A binder for this site on the antitoxin SocA-like Panacea domain-containing protein from Actinomycetes has to cover aromatic and aliphatic side chains while also accommodating the charges and polar loops among them. Burying the nonpolar groups tends to pay, but any polar group that loses its water needs a new partner.

Target sequence: MAYVPTLIANNVLNRAFAEKYRISPMKLQKILYFAAAEYQKNTGKSLFSERFETWQYGPVLRSVYSEFRPFSRDFITRFAKDAENQSHMINESADPALQRVLDTVWSATKGHSAVDLSRITHMENSAWDKSFQNEQPFLSSDHIAADDTYRRELGLTTA

The starting design is a helical minibinder of 80 residues: MTLRERLERLEREAEEAAESPDPVAAAERLARIAREIYEEAKDDPEDAQRARDILNFFISIRELVERRERRRRDDDDDDQ

In silico complex, binder last:
Amino acid sequence: MAYVPTLIANNVLNRAFAEKYRISPMKLQKILYFAAAEYQKNTGKSLFSERFETWQYGPVLRSVYSEFRPFSRDFITRFAKDAENQSHMINESADPALQRVLDTVWSATKGHSAVDLSRITHMENSAWDKSFQNEQPFLSSDHIAADDTYRRELGLTTA
Amino acid sequence: MTLRERLERLEREAEEAAESPDPVAAAERLARIAREIYEEAKDDPEDAQRARDILNFFISIRELVERRERRRRDDDDDDQ
Repeated sequence: MAYVPTLIANNVLNRAFAEKYRISPMKLQKILYFAAAEYQKNTGKSLFSERFETWQYGPVLRSVYSEFRPFSRDFITRFAKDAENQSHMINESADPALQRVLDTVWSATKGHSAVDLSRITHMENSAWDKSFQNEQPFLSSDHIAADDTYRRELGLTTA
Repeated sequence: MTLRERLERLEREAEEAAESPDPVAAAERLARIAREIYEEAKDDPEDAQRARDILNFFISIRELVERRERRRRDDDDDDQ
């Protein structure tokens, strides 16, 4: 059930390109974090097999960073590609929980700047905050699952 | 220029700073840019709080980075 991060990144980019939203590598990383946190809350499963790294400006998936590094002062204009220069994404109809999470998180984040999303990942007692204060290089899966600090800021409060 | 557009410029600067060989200097520069944005937005009631939050965020990052760099030098006499 755990997904390759660049494939899920393409599912997010597909929304951004279709709606004509500009999205930087930094913004993409934060959206992927909120998607991972929501997916784990909704399903009990980790979204990604790769762990988020504890970077100064928020959680980062190394594989996604490496793929989109050419856009580091710009907005992303292409999908992630495999070694044969082909683009793939996850078939969301095969995982309705993934579809709901991506739709919900995209709607909640698309109007925010990457800087504001980064600030939100830094909220007191967030998964990032716990890892950064303890100088841990990776975010803990248990902390991501428990992290609800971003939900009010993103309008993701549920009964 | 809207607050959102100014924050997008700050975001590009922050992405560049992630590769900086001097993380303290990079954090200081970003805090200065965030302050300039706040000074431009502070009299607009719709934007002021968001701009203040962003400024405080970059200030707190600067302080955290400074403290971690001092701790890594193992300077037990520093309080940072």

All structures and binding outcomes here are computed rather than measured, and reflect how a structure prediction model rates each variant's interface.

At the start, binder helix 1 runs past target R22, M26 and R73, helix 2 touches target Y57, and helix 3 lies against target V115, R119, H122 and F132. Each trial modifies the best design so far, called the reference, and is compared with it.

Trial 1 makes the change A14W in helix 1, and predicted affinity falls. The alanine rests against target M26, while tryptophan also reaches Y57, V115 and S118. However, binder F58 loses target Y57, and binder I61 loses both Q56 and Y57. The large ring probably intrudes on packing that helix 3 already provides, so alanine stays.

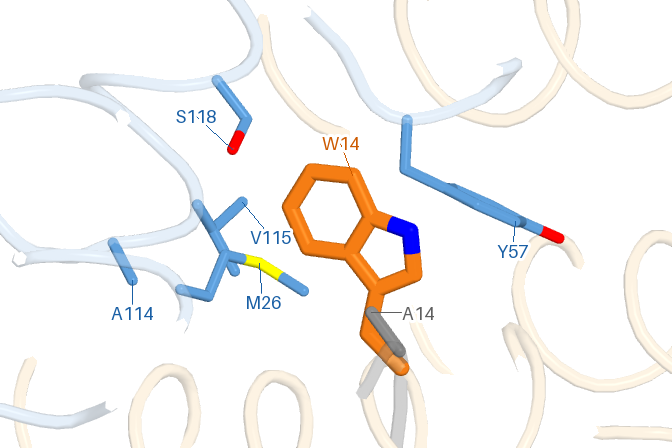
A14W is shown with the old side chain in gray, the new one in orange, and target M26, Y57, V115 and S118 in blue. Dashes in these pictures mark polar contacts in a single prediction; the text counts only contacts that most of the models share.

In trial 2, L64K in helix 3 is predicted to strengthen binding. Leucine lies against target F132; lysine keeps that contact and adds a salt bridge to target D129. Its methylene chain can apparently do the leucine's job while its amine reaches the acid. The design with K64 becomes the reference.

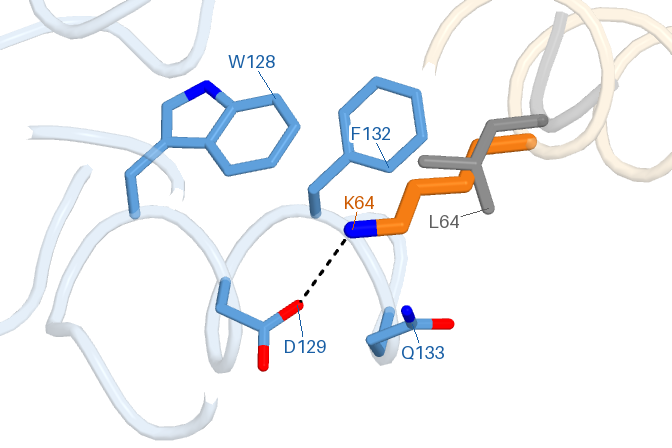
L64K is shown beside target D129 and F132.

Trial 3 introduces A18E in helix 1, and the modelled interface improves. Alanine touches only target W55, whereas glutamate extends along W55, Q56 and Y57 and hydrogen bonds to the backbone of Q56 and Y57. A carboxylate is a good acceptor for a loop's free amide NH groups, which likely explains the gain. E18 is carried forward.

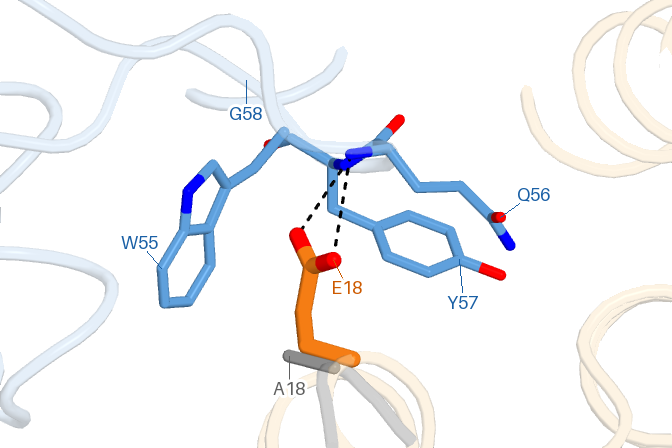
A18E is shown with target W55, Q56, Y57 and G58.

Trial 4, E18L, is disfavored by the calculation. Leucine still touches target W55 and Y57, but it gives up Q56 and the backbone hydrogen bonds. With both alanine and leucine behind glutamate, this loop seems to reward a polar partner despite its aromatic side chains. The reference keeps E18.

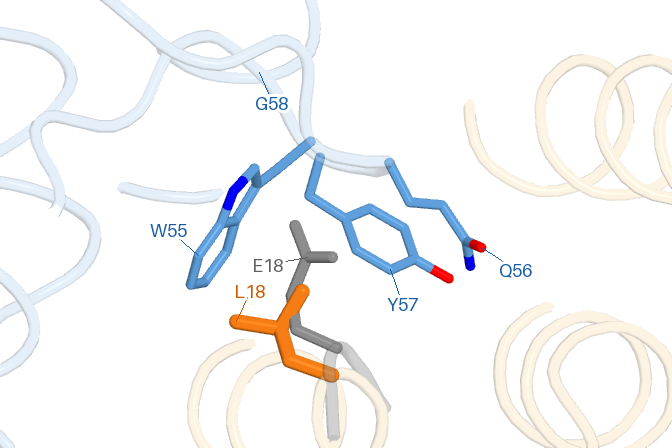
E18L is shown against the target loop from W55 to G58.

Trial 5 pairs R12Y in helix 1 with F58I in helix 3, and predicted affinity drops. Tyrosine lies against target R73 as the arginine does. Binder F58 contacts target Y57 and V115, but isoleucine only grazes Y57, and binder I61 loses target Q56. Lost aromatic packing is a plausible cause, although this trial cannot separate the changes. Neither is kept.

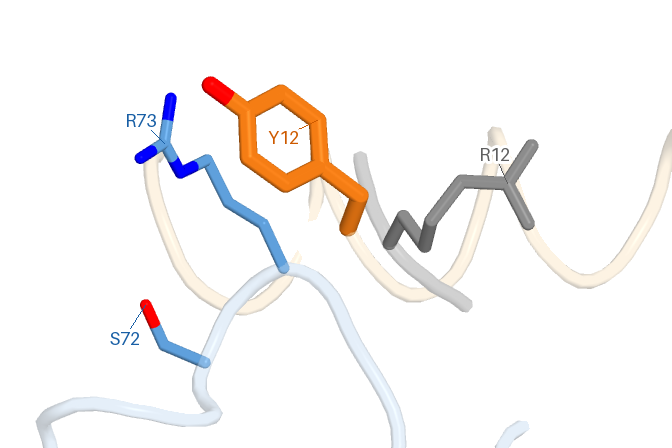
R12Y is shown near target S72 and R73.

With E8L and L30F together in trial 6, the modelled interface deteriorates sharply. Binder E8 in helix 1 forms a salt bridge with target R22, and L30 in helix 2 rests on target Y57; neither replacement holds a lasting target contact. Nearby, binder L10, E11 and A14 lose interactions with target V115, S24 and M26, respectively, which suggests that helix 1 shifts. Either change could be responsible, and both are discarded.

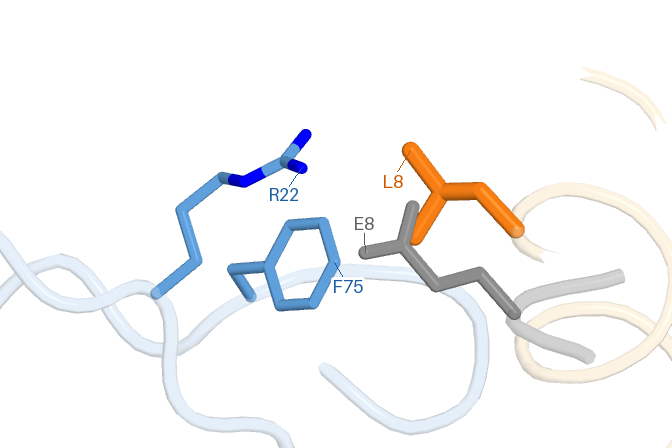
E8L is shown with target R22 and F75.

Trial 7 reverses a charge on helix 1 with E16K, and predicted affinity stays about level. A salt bridge to target R73 gives way to two positive charges near each other, though the side chains still touch. Water may screen this pair enough that it contributes little either way. The reference retains E16.

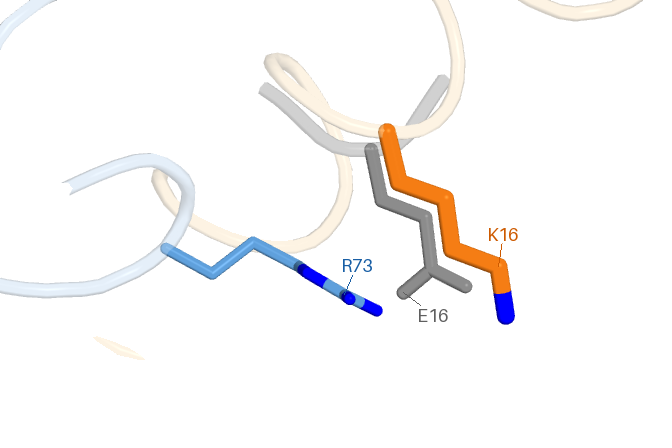
E16K is shown next to target R73.

Trial 8 combines I61L and V65I in helix 3, and predicted affinity rises. Leucine at 61 keeps target Y57 and H122 while exchanging Q56 for W128. Isoleucine at 65 stays on target Q56, which binder R68 now touches too. These modest adjustments of shape may fit the aromatic surface better, but neither can be credited alone. Both enter the reference.

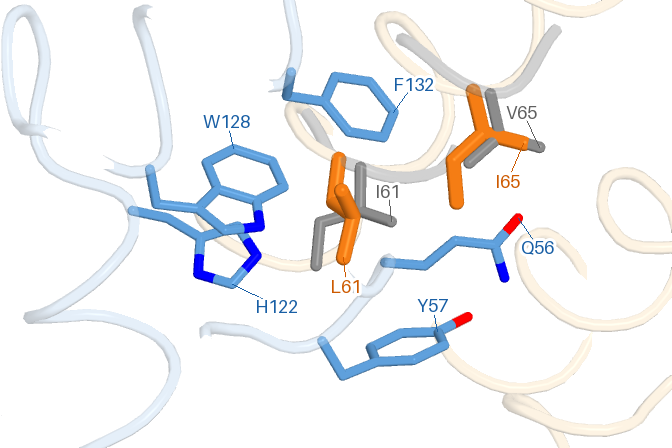
I61L and V65I are shown among target Q56, Y57, H122, W128 and F132.

Trial 9 repeats E16K on the updated reference, and the calculation is again indifferent. As before, the salt bridge with target R73 is replaced by neighboring like charges. A salt bridge that looks convincing in a model can evidently matter little to the prediction. E16 remains.

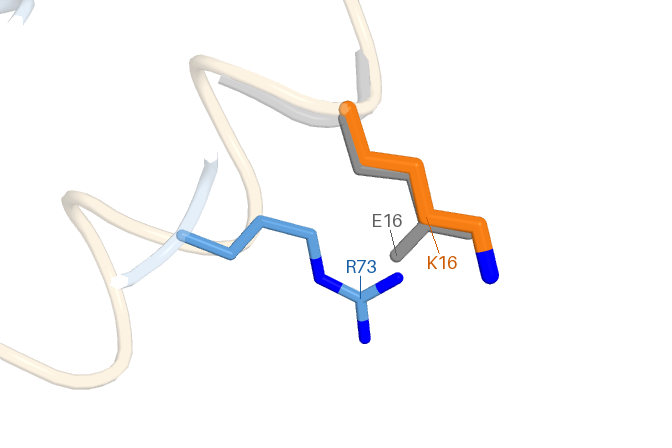
E16K is shown with target R73 in the updated design.

In trial 10, E15K in helix 1 leaves predicted binding essentially unchanged. Glutamate hydrogen bonds to the backbone of target M26 and R73. Lysine still leans on M26 but bonds to the backbone of target S72 instead. Because backbone offers both donors and acceptors, one interaction may substitute for another. The change is not adopted.

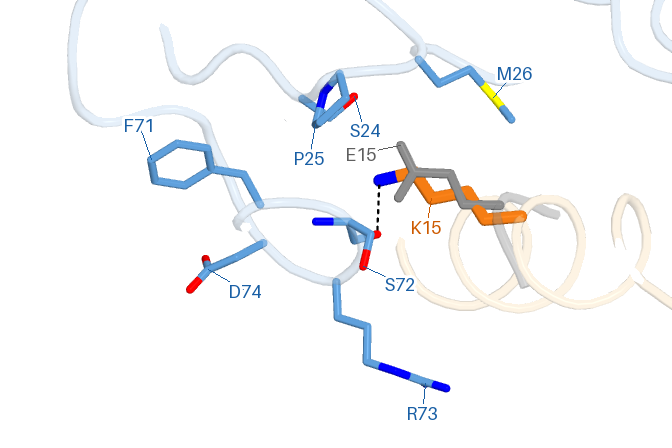
E15K is shown with target P25, M26, S72 and R73.

Trial 11, E15D with K64T, is predicted to weaken binding greatly. The shorter aspartate hydrogen bonds to target S72 and the R73 backbone but loses M26. Threonine keeps target F132 and loses the salt bridge to D129. Binder E18 also lets go of target Q56, and binder L61 of target H122. Shortening side chains on both helices may loosen the whole fit, though each change's share is unknown. The reference stands.

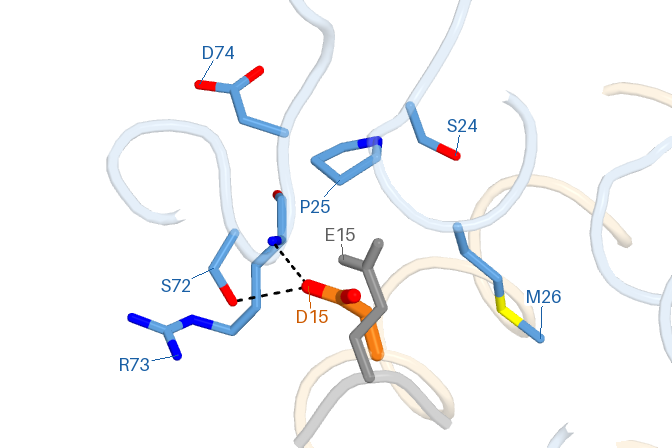
E15D is shown with target M26, S72, R73 and D74.

Trial 12 brings E15Q and D53K, and the modelled interface neither improves nor deteriorates appreciably. Glutamine preserves the contact and backbone hydrogen bond with target M26, and bonds to S72 in place of R73. On helix 3, lysine at 53 stays against target R119 despite their like charges. Packing survives at both positions, which may be why the pair is tolerated. Neither change is carried forward.

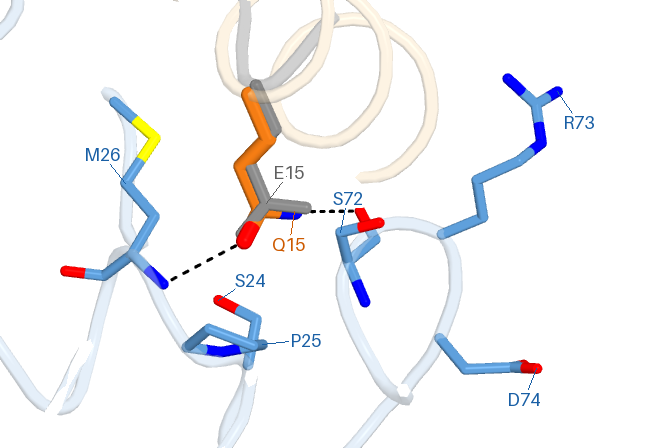
E15Q is shown near target S24, M26, S72 and R73.

Predicted affinity also holds steady in trial 13, which makes R12Q and D75L. Glutamine takes over the arginine's contact with target R73, while binder position 75 in helix 3 has no persistent target contact as either residue. The interface is hardly altered, and the reference is kept.

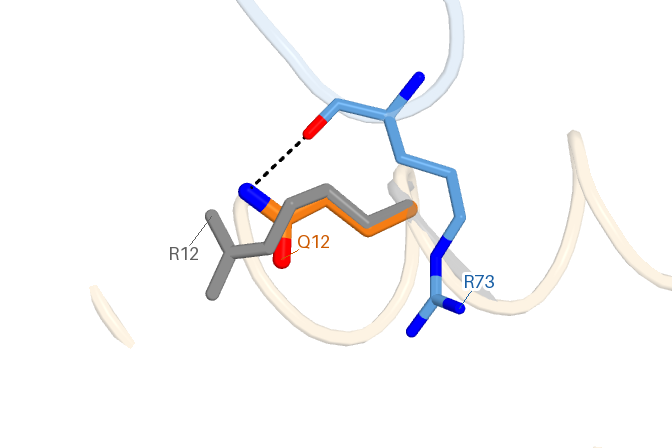
R12Q is shown beside target R73.

Trial 14 tests R12Y alone, with no clear effect on predicted binding. Tyrosine maintains the contact with target R73, although binder A14 loses its contact with target M26 and binder E15 its hydrogen bond there. This points to F58I as the likelier cause of the decline in trial 5, with the caveat that the reference has since changed. R12 stays.

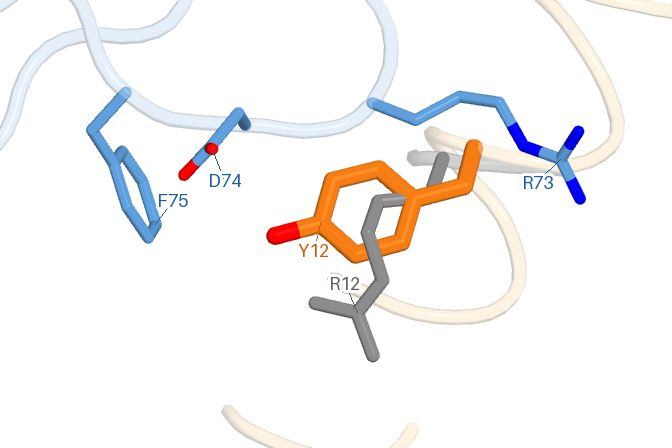
R12Y is shown with target R73, D74 and F75.

Trial 15 couples R12Y with E19P, and the calculation disfavors the pair. Position 12 still touches target R73. Binder E19 hydrogen bonds to target Y65 and forms a salt bridge with R69, whereas proline merely brushes Y65. Since R12Y alone is neutral on this reference, proline is the probable cause, through lost polar contacts, strain on helix 1, or both. The pair is dropped.

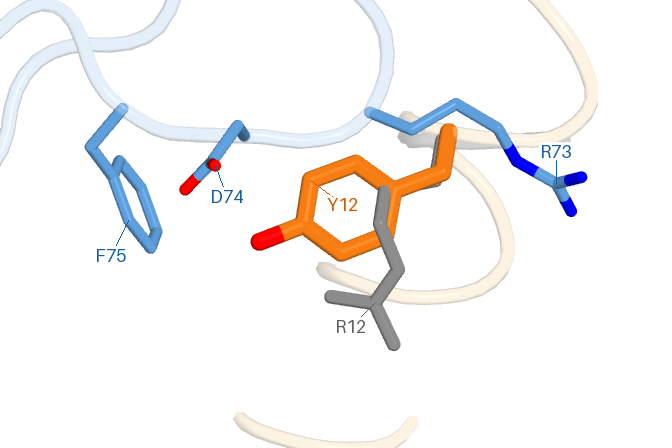
R12Y, one of the paired changes, is shown near target R73, D74 and F75.

In trial 16, E15Y leaves predicted affinity about where it is. The glutamate's backbone hydrogen bonds disappear, and the ring lies against target P25, M26, Y65 and S72. Broader packing may offset the polar loss, but there is no net gain and E15 is retained.

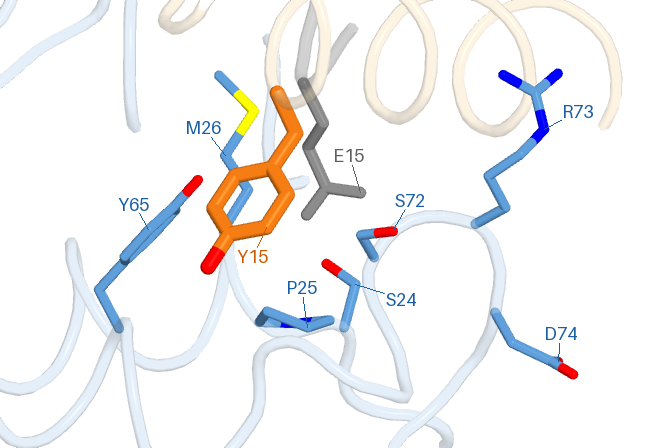
E15Y is shown among target P25, M26, Y65 and S72.

The best design overall is the one from trial 8, carrying A18E, I61L, L64K and V65I. Its predicted binding is far better than that of the start, and its interface is modelled with confidence.

Final sequence: MTLRERLERLEREAEEAEESPDPVAAAERLARIAREIYEEAKDDPEDAQRARDILNFFISLREKIERRERRRRDDDDDDQ

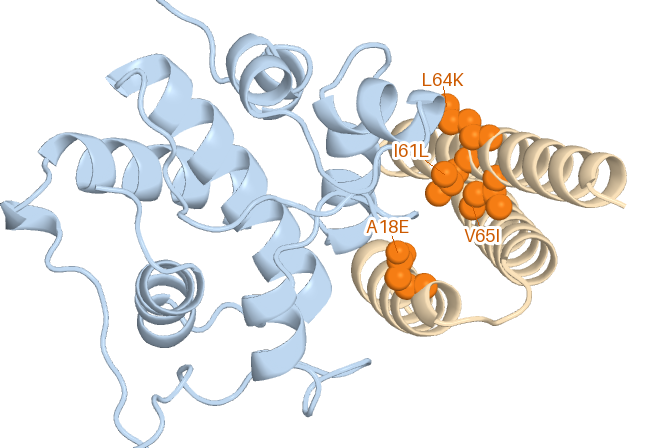
The final complex is shown with the target in pale blue, the binder in pale orange, and the side chains that differ from the start as orange spheres.

For this target, the predictions favor polar side chains that also pack. Binder position 18 does best with a glutamate that accepts hydrogen bonds from the target Q56 and Y57 backbone, and position 64 with a lysine that lies on target F132 and reaches D129. Around target Y57, V115, H122 and W128, they favor fitted nonpolar packing: a small residue at binder 14, probably an aromatic at 58, and L61 together with I65. Binder E19 appears worth keeping for target Y65 and R69, as do binder E8 and L30, although those two are tested only as a pair.

Binder positions 12 and 16 are more permissive, and 15 accepts lysine, glutamine or tyrosine, all of which still touch target M26. The calculations argue against tryptophan at 14, leucine at 18 and proline at 19, and most strongly against combining E8L with L30F or shortening 15 and 64 together.